Researcher: The target is a GNAT family acetyltransferase from the Sinorhizobium/Ensifer group.

Target sequence: MTISIRCSRPADFPRTLDIWRSAVVATHDFLSSEDFAAIEEMVATQYLPQAALWIAVDAADVALGFMGMSEARIDALFVHAEARGGGVGRVLVEHAATLHPVLTVDVNEQNRSGAGYYARLGFETTGRSPVDDDGRPYSLLHLRRT

Starting minibinder: MSEELRERYGDKRGYFIEQARRFLELLRKRGISEDSLARWIAEAFGSSYYFRQLRRAMRELLAEE

Modeller: All structures and binding outcomes here are computed predictions, not measurements.

Researcher: What does S2R, in the binder's first helix, do?

Modeller: It comes out behind in the prediction, so the starting design remains the parent. Neither serine nor arginine keeps a contact with the target here. Binder Arg59 gains packing against target Asp134, but that doesn't explain the setback.

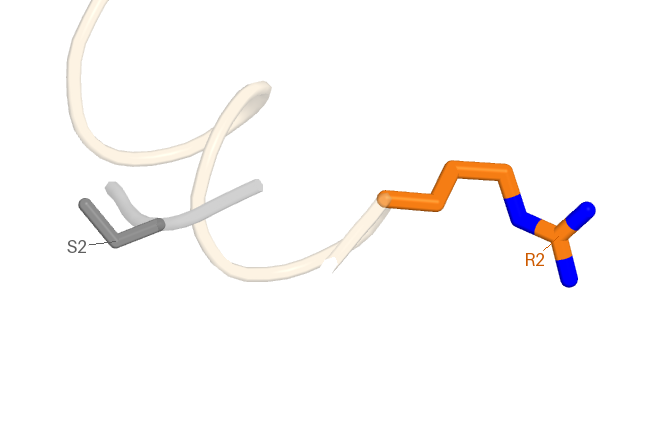
S2R, with the old binder overlaid on the new pose, the old side chain gray and the new orange; target residues, blue in close-ups, are too distant to appear. Each close-up shows one of several predicted models, with close polar atoms joined by dashes; the text goes by what most predictions agree on, which may be fewer bonds.

Researcher: What about S2Q together with R52Y and R59V in helix 4?

Modeller: The set is predicted to be deleterious. Binder Tyr52 still lies against target Leu140 but lacks arginine's salt bridge to Asp106. The binder shifts, its Gln2 reaching target Trp54 and its Val59 only grazing Asp134. The lost charge pair may matter, though this round can't isolate it.

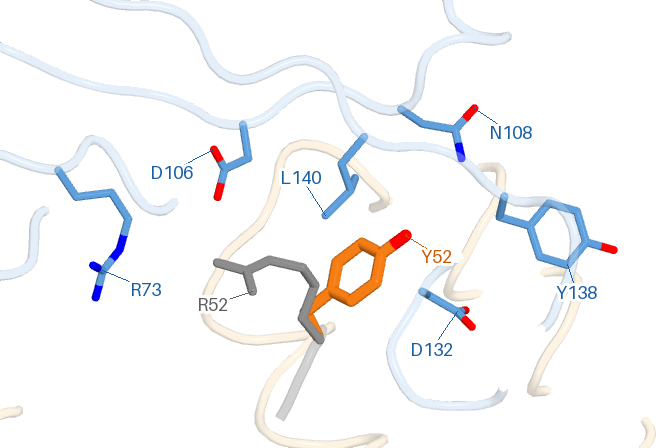
R52Y beside target Arg73, Asp106 and Leu140.

Researcher: And R30F, in helix 2?

Modeller: It comes out far behind in the prediction. Binder Arg30 rests on Ala37 and Ala38 of a target helix and forms a salt bridge with its Glu41. With phenylalanine, the binder can't be placed reliably, which suggests that a greasy ring is no substitute for the charge.

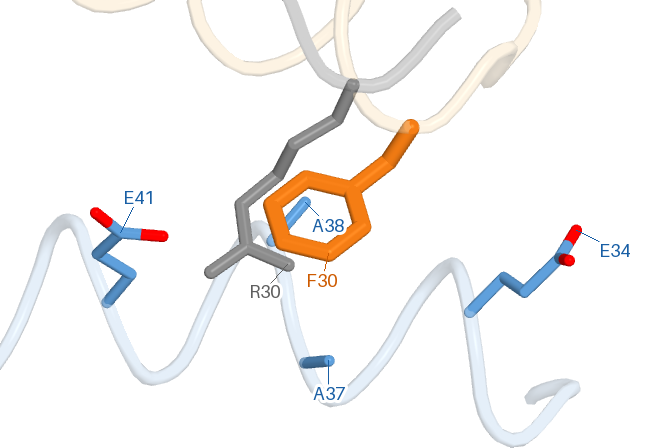
R30F with target Ala37, Ala38 and Glu41.

Researcher: How does S48V fare, in the loop between helices 3 and 4?

Modeller: It is predicted to be beneficial and becomes the parent. Serine only brushes target Asp75, whereas valine packs against Phe78 on a target strand. A small, branched hydrocarbon plausibly suits that ring better than a hydroxyl does. Nearby, binder Ser47 gains hydrogen bonds to target Asn108, and binder Tyr49 pairs its backbone with that of target Asp75.

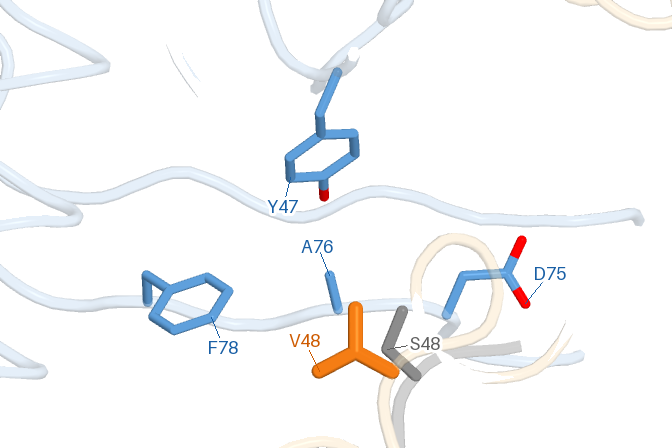
S48V among target Tyr47, Asp75, Ala76 and Phe78.

Researcher: With Val48 in place, what does L37M in helix 3 do?

Modeller: It comes out ahead in the prediction and is carried forward. Methionine touches target Asp35 and Ile39, just as leucine does. Binder Phe23 now reaches Ile39 too, while some contacts elsewhere disappear. The flexible chain may fit more easily, but the contacts give no clear reason.

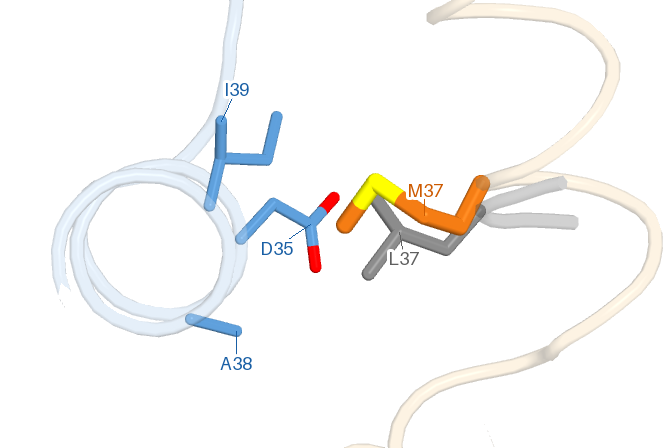
L37M beside target Asp35, Ala38 and Ile39.

Researcher: Suppose S2R and R30H are combined with the loop substitution S47G?

Modeller: That is predicted to be deleterious, and the parent stays. Binder His30 loses the salt bridge to target Glu41 and only skims Glu34. Binder Gly47 trades packing against target Val107 for a backbone hydrogen bond to Asn108, and binder Arg2 has no lasting partner. The missing bridge is a plausible cause, though not an isolated one.

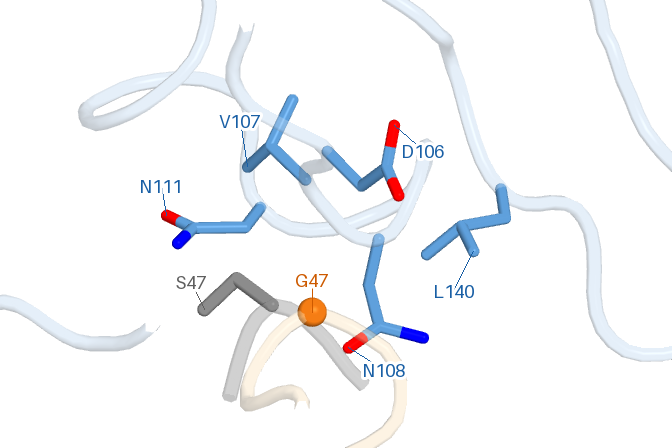
S47G with target Asp106, Val107 and Asn108.

Researcher: What happens with A42T in helix 3, plus V48E and R52Q?

Modeller: The prediction puts them far behind. Binder Thr42 keeps target Tyr138 but loses the backbone hydrogen bond to Asn108. Binder Glu48 brings a charge against nonpolar target Ala76 and Phe78, and binder Gln52 gives up the salt bridge to target Asp106. Either change in charge could be costly.

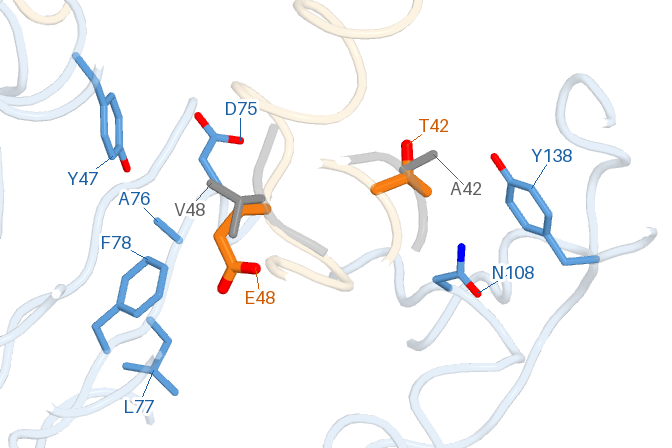
V48E and A42T with target Ala76, Phe78, Asn108 and Tyr138.

Researcher: And G46L and S47N in the loop, with F51I in helix 4?

Modeller: Together they are predicted to be strongly deleterious. Binder Phe51 nestles among target Met42, Val43 and Tyr47, whereas isoleucine holds none of them. The binder moves, with its Asn47 now hydrogen bonding to target Asp75 and its Leu46 making only glancing contact. Both lost hydrophobic packing and a less flexible loop may contribute.

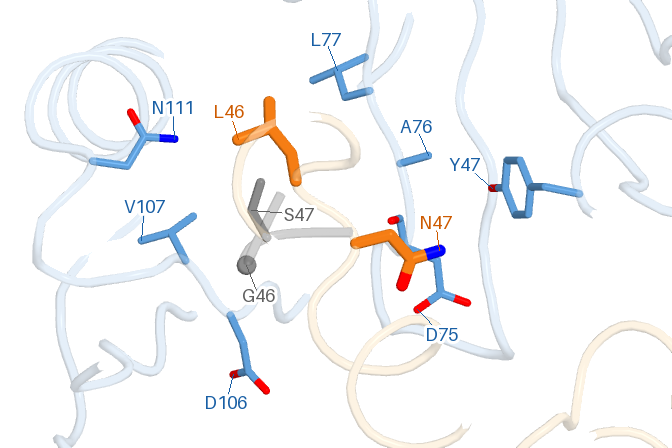
S47N and G46L near target Asp75, Ala76, Asp106 and Val107.

Researcher: What does R30H do alone?

Modeller: It falls far behind the parent in the prediction. Histidine still touches target Ala38, but a hydrogen bond replaces the salt bridge to Glu41, and the pose changes. Histidine is shorter and mostly uncharged, so the site seems to need arginine's reach and charge. The milder loss in the earlier combination hints that its companions partly compensate.

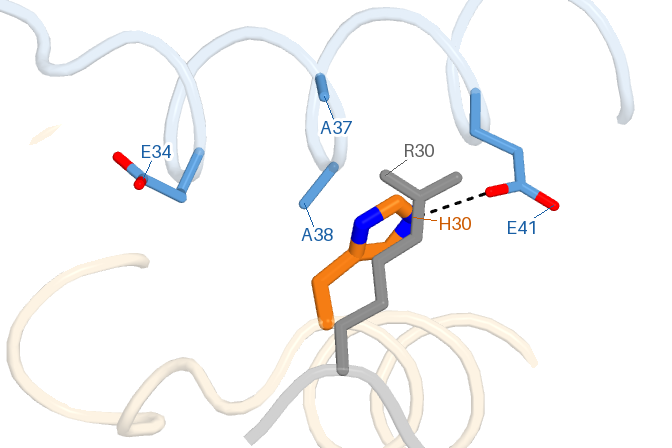
R30H beside target Glu34, Ala38 and Glu41.

Researcher: How about F51Y?

Modeller: It is predicted to be strongly deleterious. Tyrosine keeps target Met42 but loses Val43 and Tyr47, and binder Phe23 comes away from target Ile39. The only addition is a hydroxyl, so this hydrophobic patch probably lacks either room or a hydrogen-bonding partner for it.

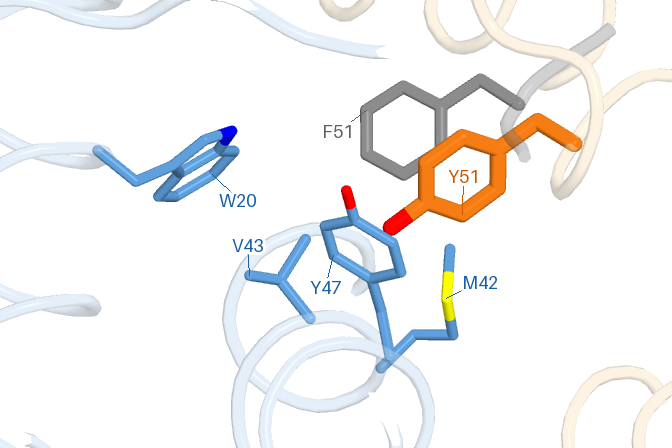
F51Y among target Trp20, Met42, Val43 and Tyr47.

Researcher: And A42T by itself?

Modeller: It is predicted to be neutral and isn't kept. Threonine packs against target Asn108, Gln110 and Tyr138. Alanine's backbone hydrogen bond to Asn108 goes, but binder Gly46 makes one, so the changes may cancel. That points toward V48E or R52Q as the trouble in the earlier trio.

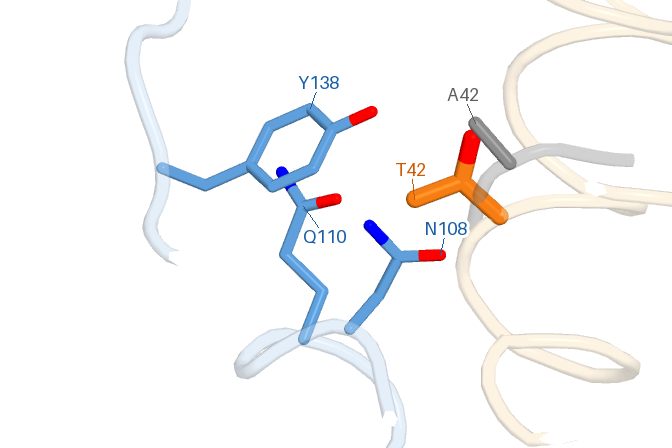
A42T with target Asn108, Gln110 and Tyr138.

Researcher: What about I32L, in the loop after helix 2?

Modeller: It comes out level in the prediction, so the parent keeps isoleucine. Both side chains lie against target Asp35, and leucine adds Glu34. These similarly sized hydrocarbons appear interchangeable here.

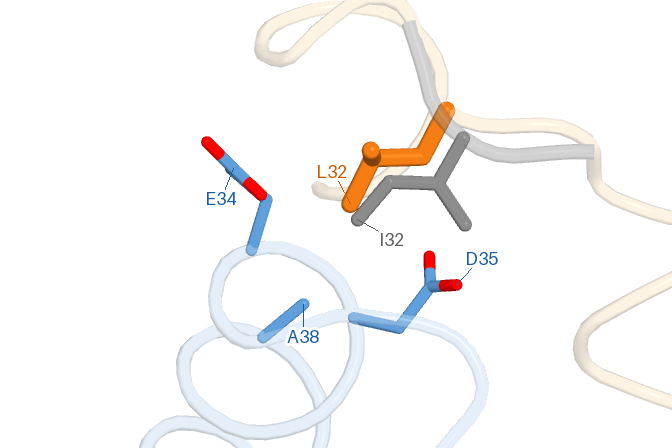
I32L beside target Glu34, Asp35 and Ala38.

Researcher: How do R39Q and W40L in helix 3 fare alongside F51L?

Modeller: They come out far behind in the prediction, with no dependable pose. In the parent, Trp40 covers target Phe30, Leu31 and Ile39, while Phe51 fills the patch around target Val43. Shrinking both aromatics may remove too much packing, whatever relief comes from removing the charge of binder Arg39 beside target Arg136. The individual effects are unresolved.

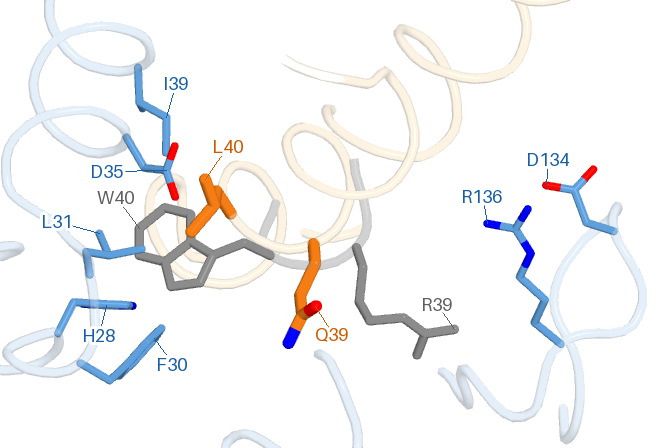
W40L and R39Q with target Phe30, Leu31, Ile39 and Arg136.

Researcher: What if the loop takes G46Q, S47W and V48R?

Modeller: That round is predicted to be strongly deleterious. The binder repositions, and none of the new residues holds on to the target. Their predecessors' packing against target Val107 and Phe78 is gone, as is the backbone bond from binder Tyr49 to target Asp75. The loop probably can't seat so much bulk.

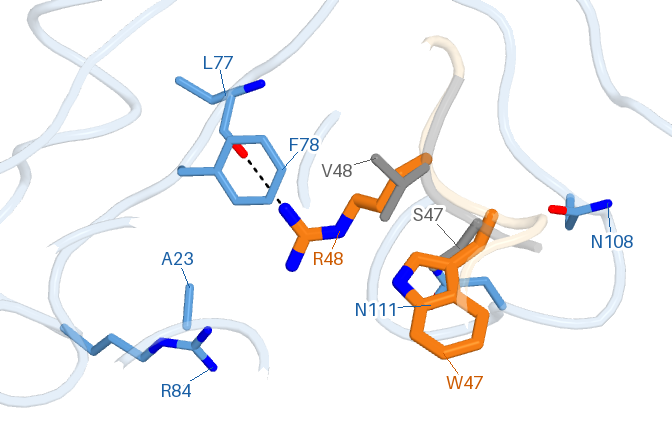
S47W and V48R, with the old binder overlaid on the new pose, near target Phe78, Arg84 and Asn108.

Researcher: Back in the loop after helix 2, how does I32H fare?

Modeller: It comes out behind in the prediction and is dropped. Where isoleucine simply rests against target Asp35, histidine adds hydrogen bonds to that residue and to the backbone of Glu34. It also touches target Ala38, which binder Leu26 loses. The new bonds may not repay the cost of taking polar groups out of water, though the contacts don't settle it.

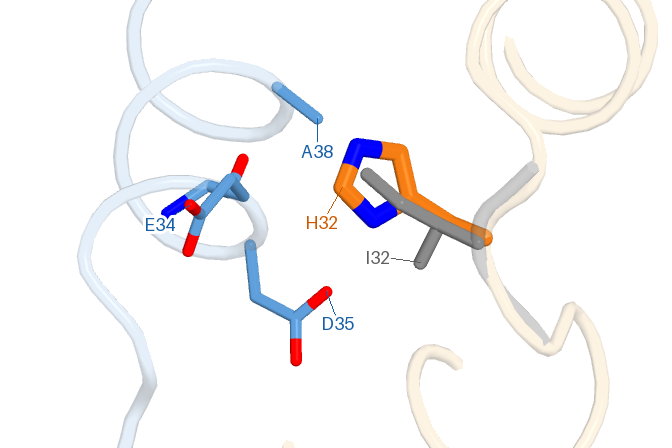
I32H with target Glu34, Asp35 and Ala38.

Researcher: And W40L and E43R in helix 3, with S47G?

Modeller: This combination comes out ahead in the prediction, and all three join the parent. Binder Leu40 keeps target Phe30 and Leu31, exchanging Ile39 for Asp35. Where binder Glu43 hardly meets the target, Arg43 lies against target Phe30 and Tyr138 and makes a backbone hydrogen bond to Gln110. Arginine's long chain and flat, charged tip often suit aromatic rings. Binder Gly47 bonds through its backbone to target Asn108. No substitution earns the credit alone, and W40L and S47G both also appear in losing sets.

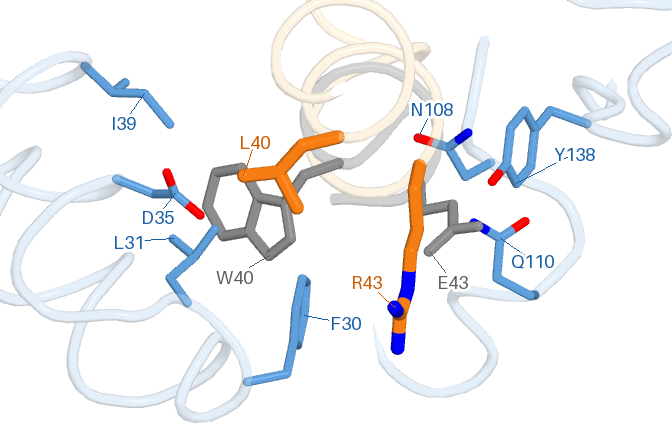
W40L and E43R with target Phe30, Leu31, Gln110 and Tyr138.

Researcher: On that parent, what do M1L at the binder's amino terminus and K29R and R30H in helix 2 do?

Modeller: They are predicted to be strongly deleterious, so the parent is unchanged. Binder Leu1 has no stable contact. Binder Arg29 picks up a salt bridge to target Glu41, while His30 drops to a hydrogen bond with it. The pose moves, and binder Gln19 and Arg22 lose contacts with target Gln46. A neighbouring arginine apparently can't stand in for Arg30.

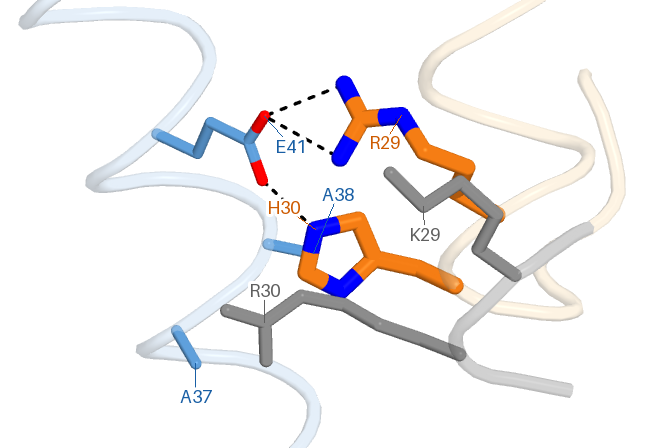
R30H and K29R beside target Ala37, Ala38 and Glu41.

Researcher: What does Y50P do, near the start of helix 4?

Modeller: It lands far behind in the prediction, leaving the binder's placement uncertain. Binder Tyr50 lies against target Met42 and Tyr47. Proline removes that aromatic surface and restricts the backbone, and either could be responsible.

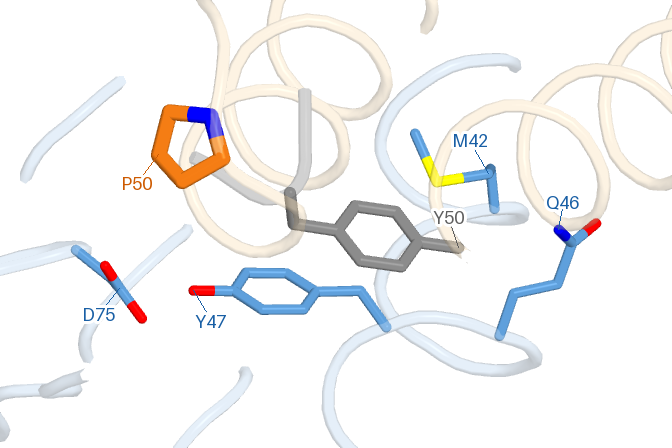
Y50P, overlaid on the earlier design's pose, with target Met42, Gln46 and Tyr47.

Researcher: And Y50P with S2R and K29R?

Modeller: These too are predicted to be strongly deleterious, again without a trustworthy pose. The parent's Ser2 and Lys29 make no consistent target contact, and proline alone seems enough to account for the loss.

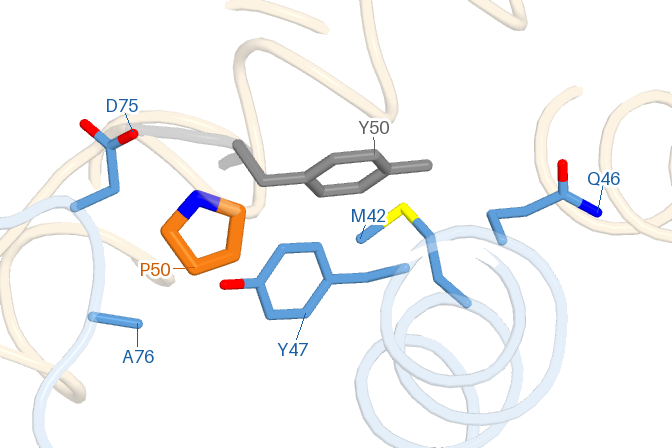
Y50P near target Met42, Tyr47 and Asp75.

Researcher: Which design is best overall?

Modeller: The one carrying L37M, W40L, E43R, S47G and S48V, which comes out far ahead of the start in the prediction and has a confidently modelled interface.

Final sequence: MSEELRERYGDKRGYFIEQARRFLELLRKRGISEDSMARLIARAFGGVYYFRQLRRAMRELLAEE

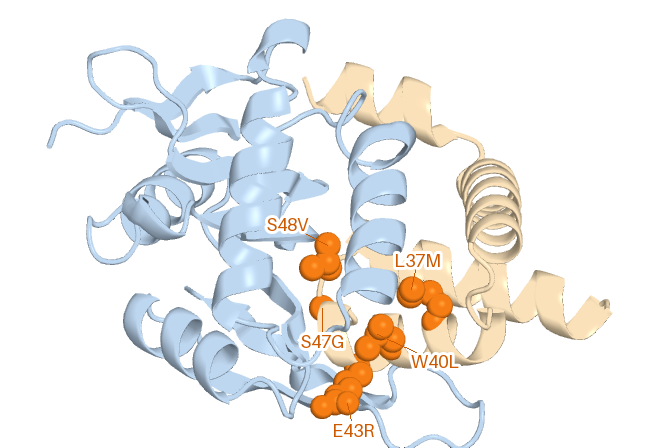
The final complex, with the target pale blue, the binder pale orange and side chains that differ from the start as orange spheres.

Researcher: What does this target want from a binder?

Modeller: The predictions favor a hydrophobic centre flanked by positive charges. Binder Phe23, Tyr50, Phe51 and Leu54 gather around target Met42, with phenylalanine preferred at 51, while binder Phe45 covers target Trp20 and Val24. Methionine at 37 suits target Ile39, and valine at 48 suits target Phe78. Arginine at 30, paired with target Glu41, is the best-supported charge; the case for Arg52 with target Asp106 rests on combined substitutions. Leu40, Arg43 and Gly47 are favored as a set, with the compact binder loop offering its backbone to target Asn108.

The predictions argue against removing the charge at binder position 30, crowding positions 46 to 48 with large side chains, or placing histidine at 32, proline at 50 or tyrosine at 51.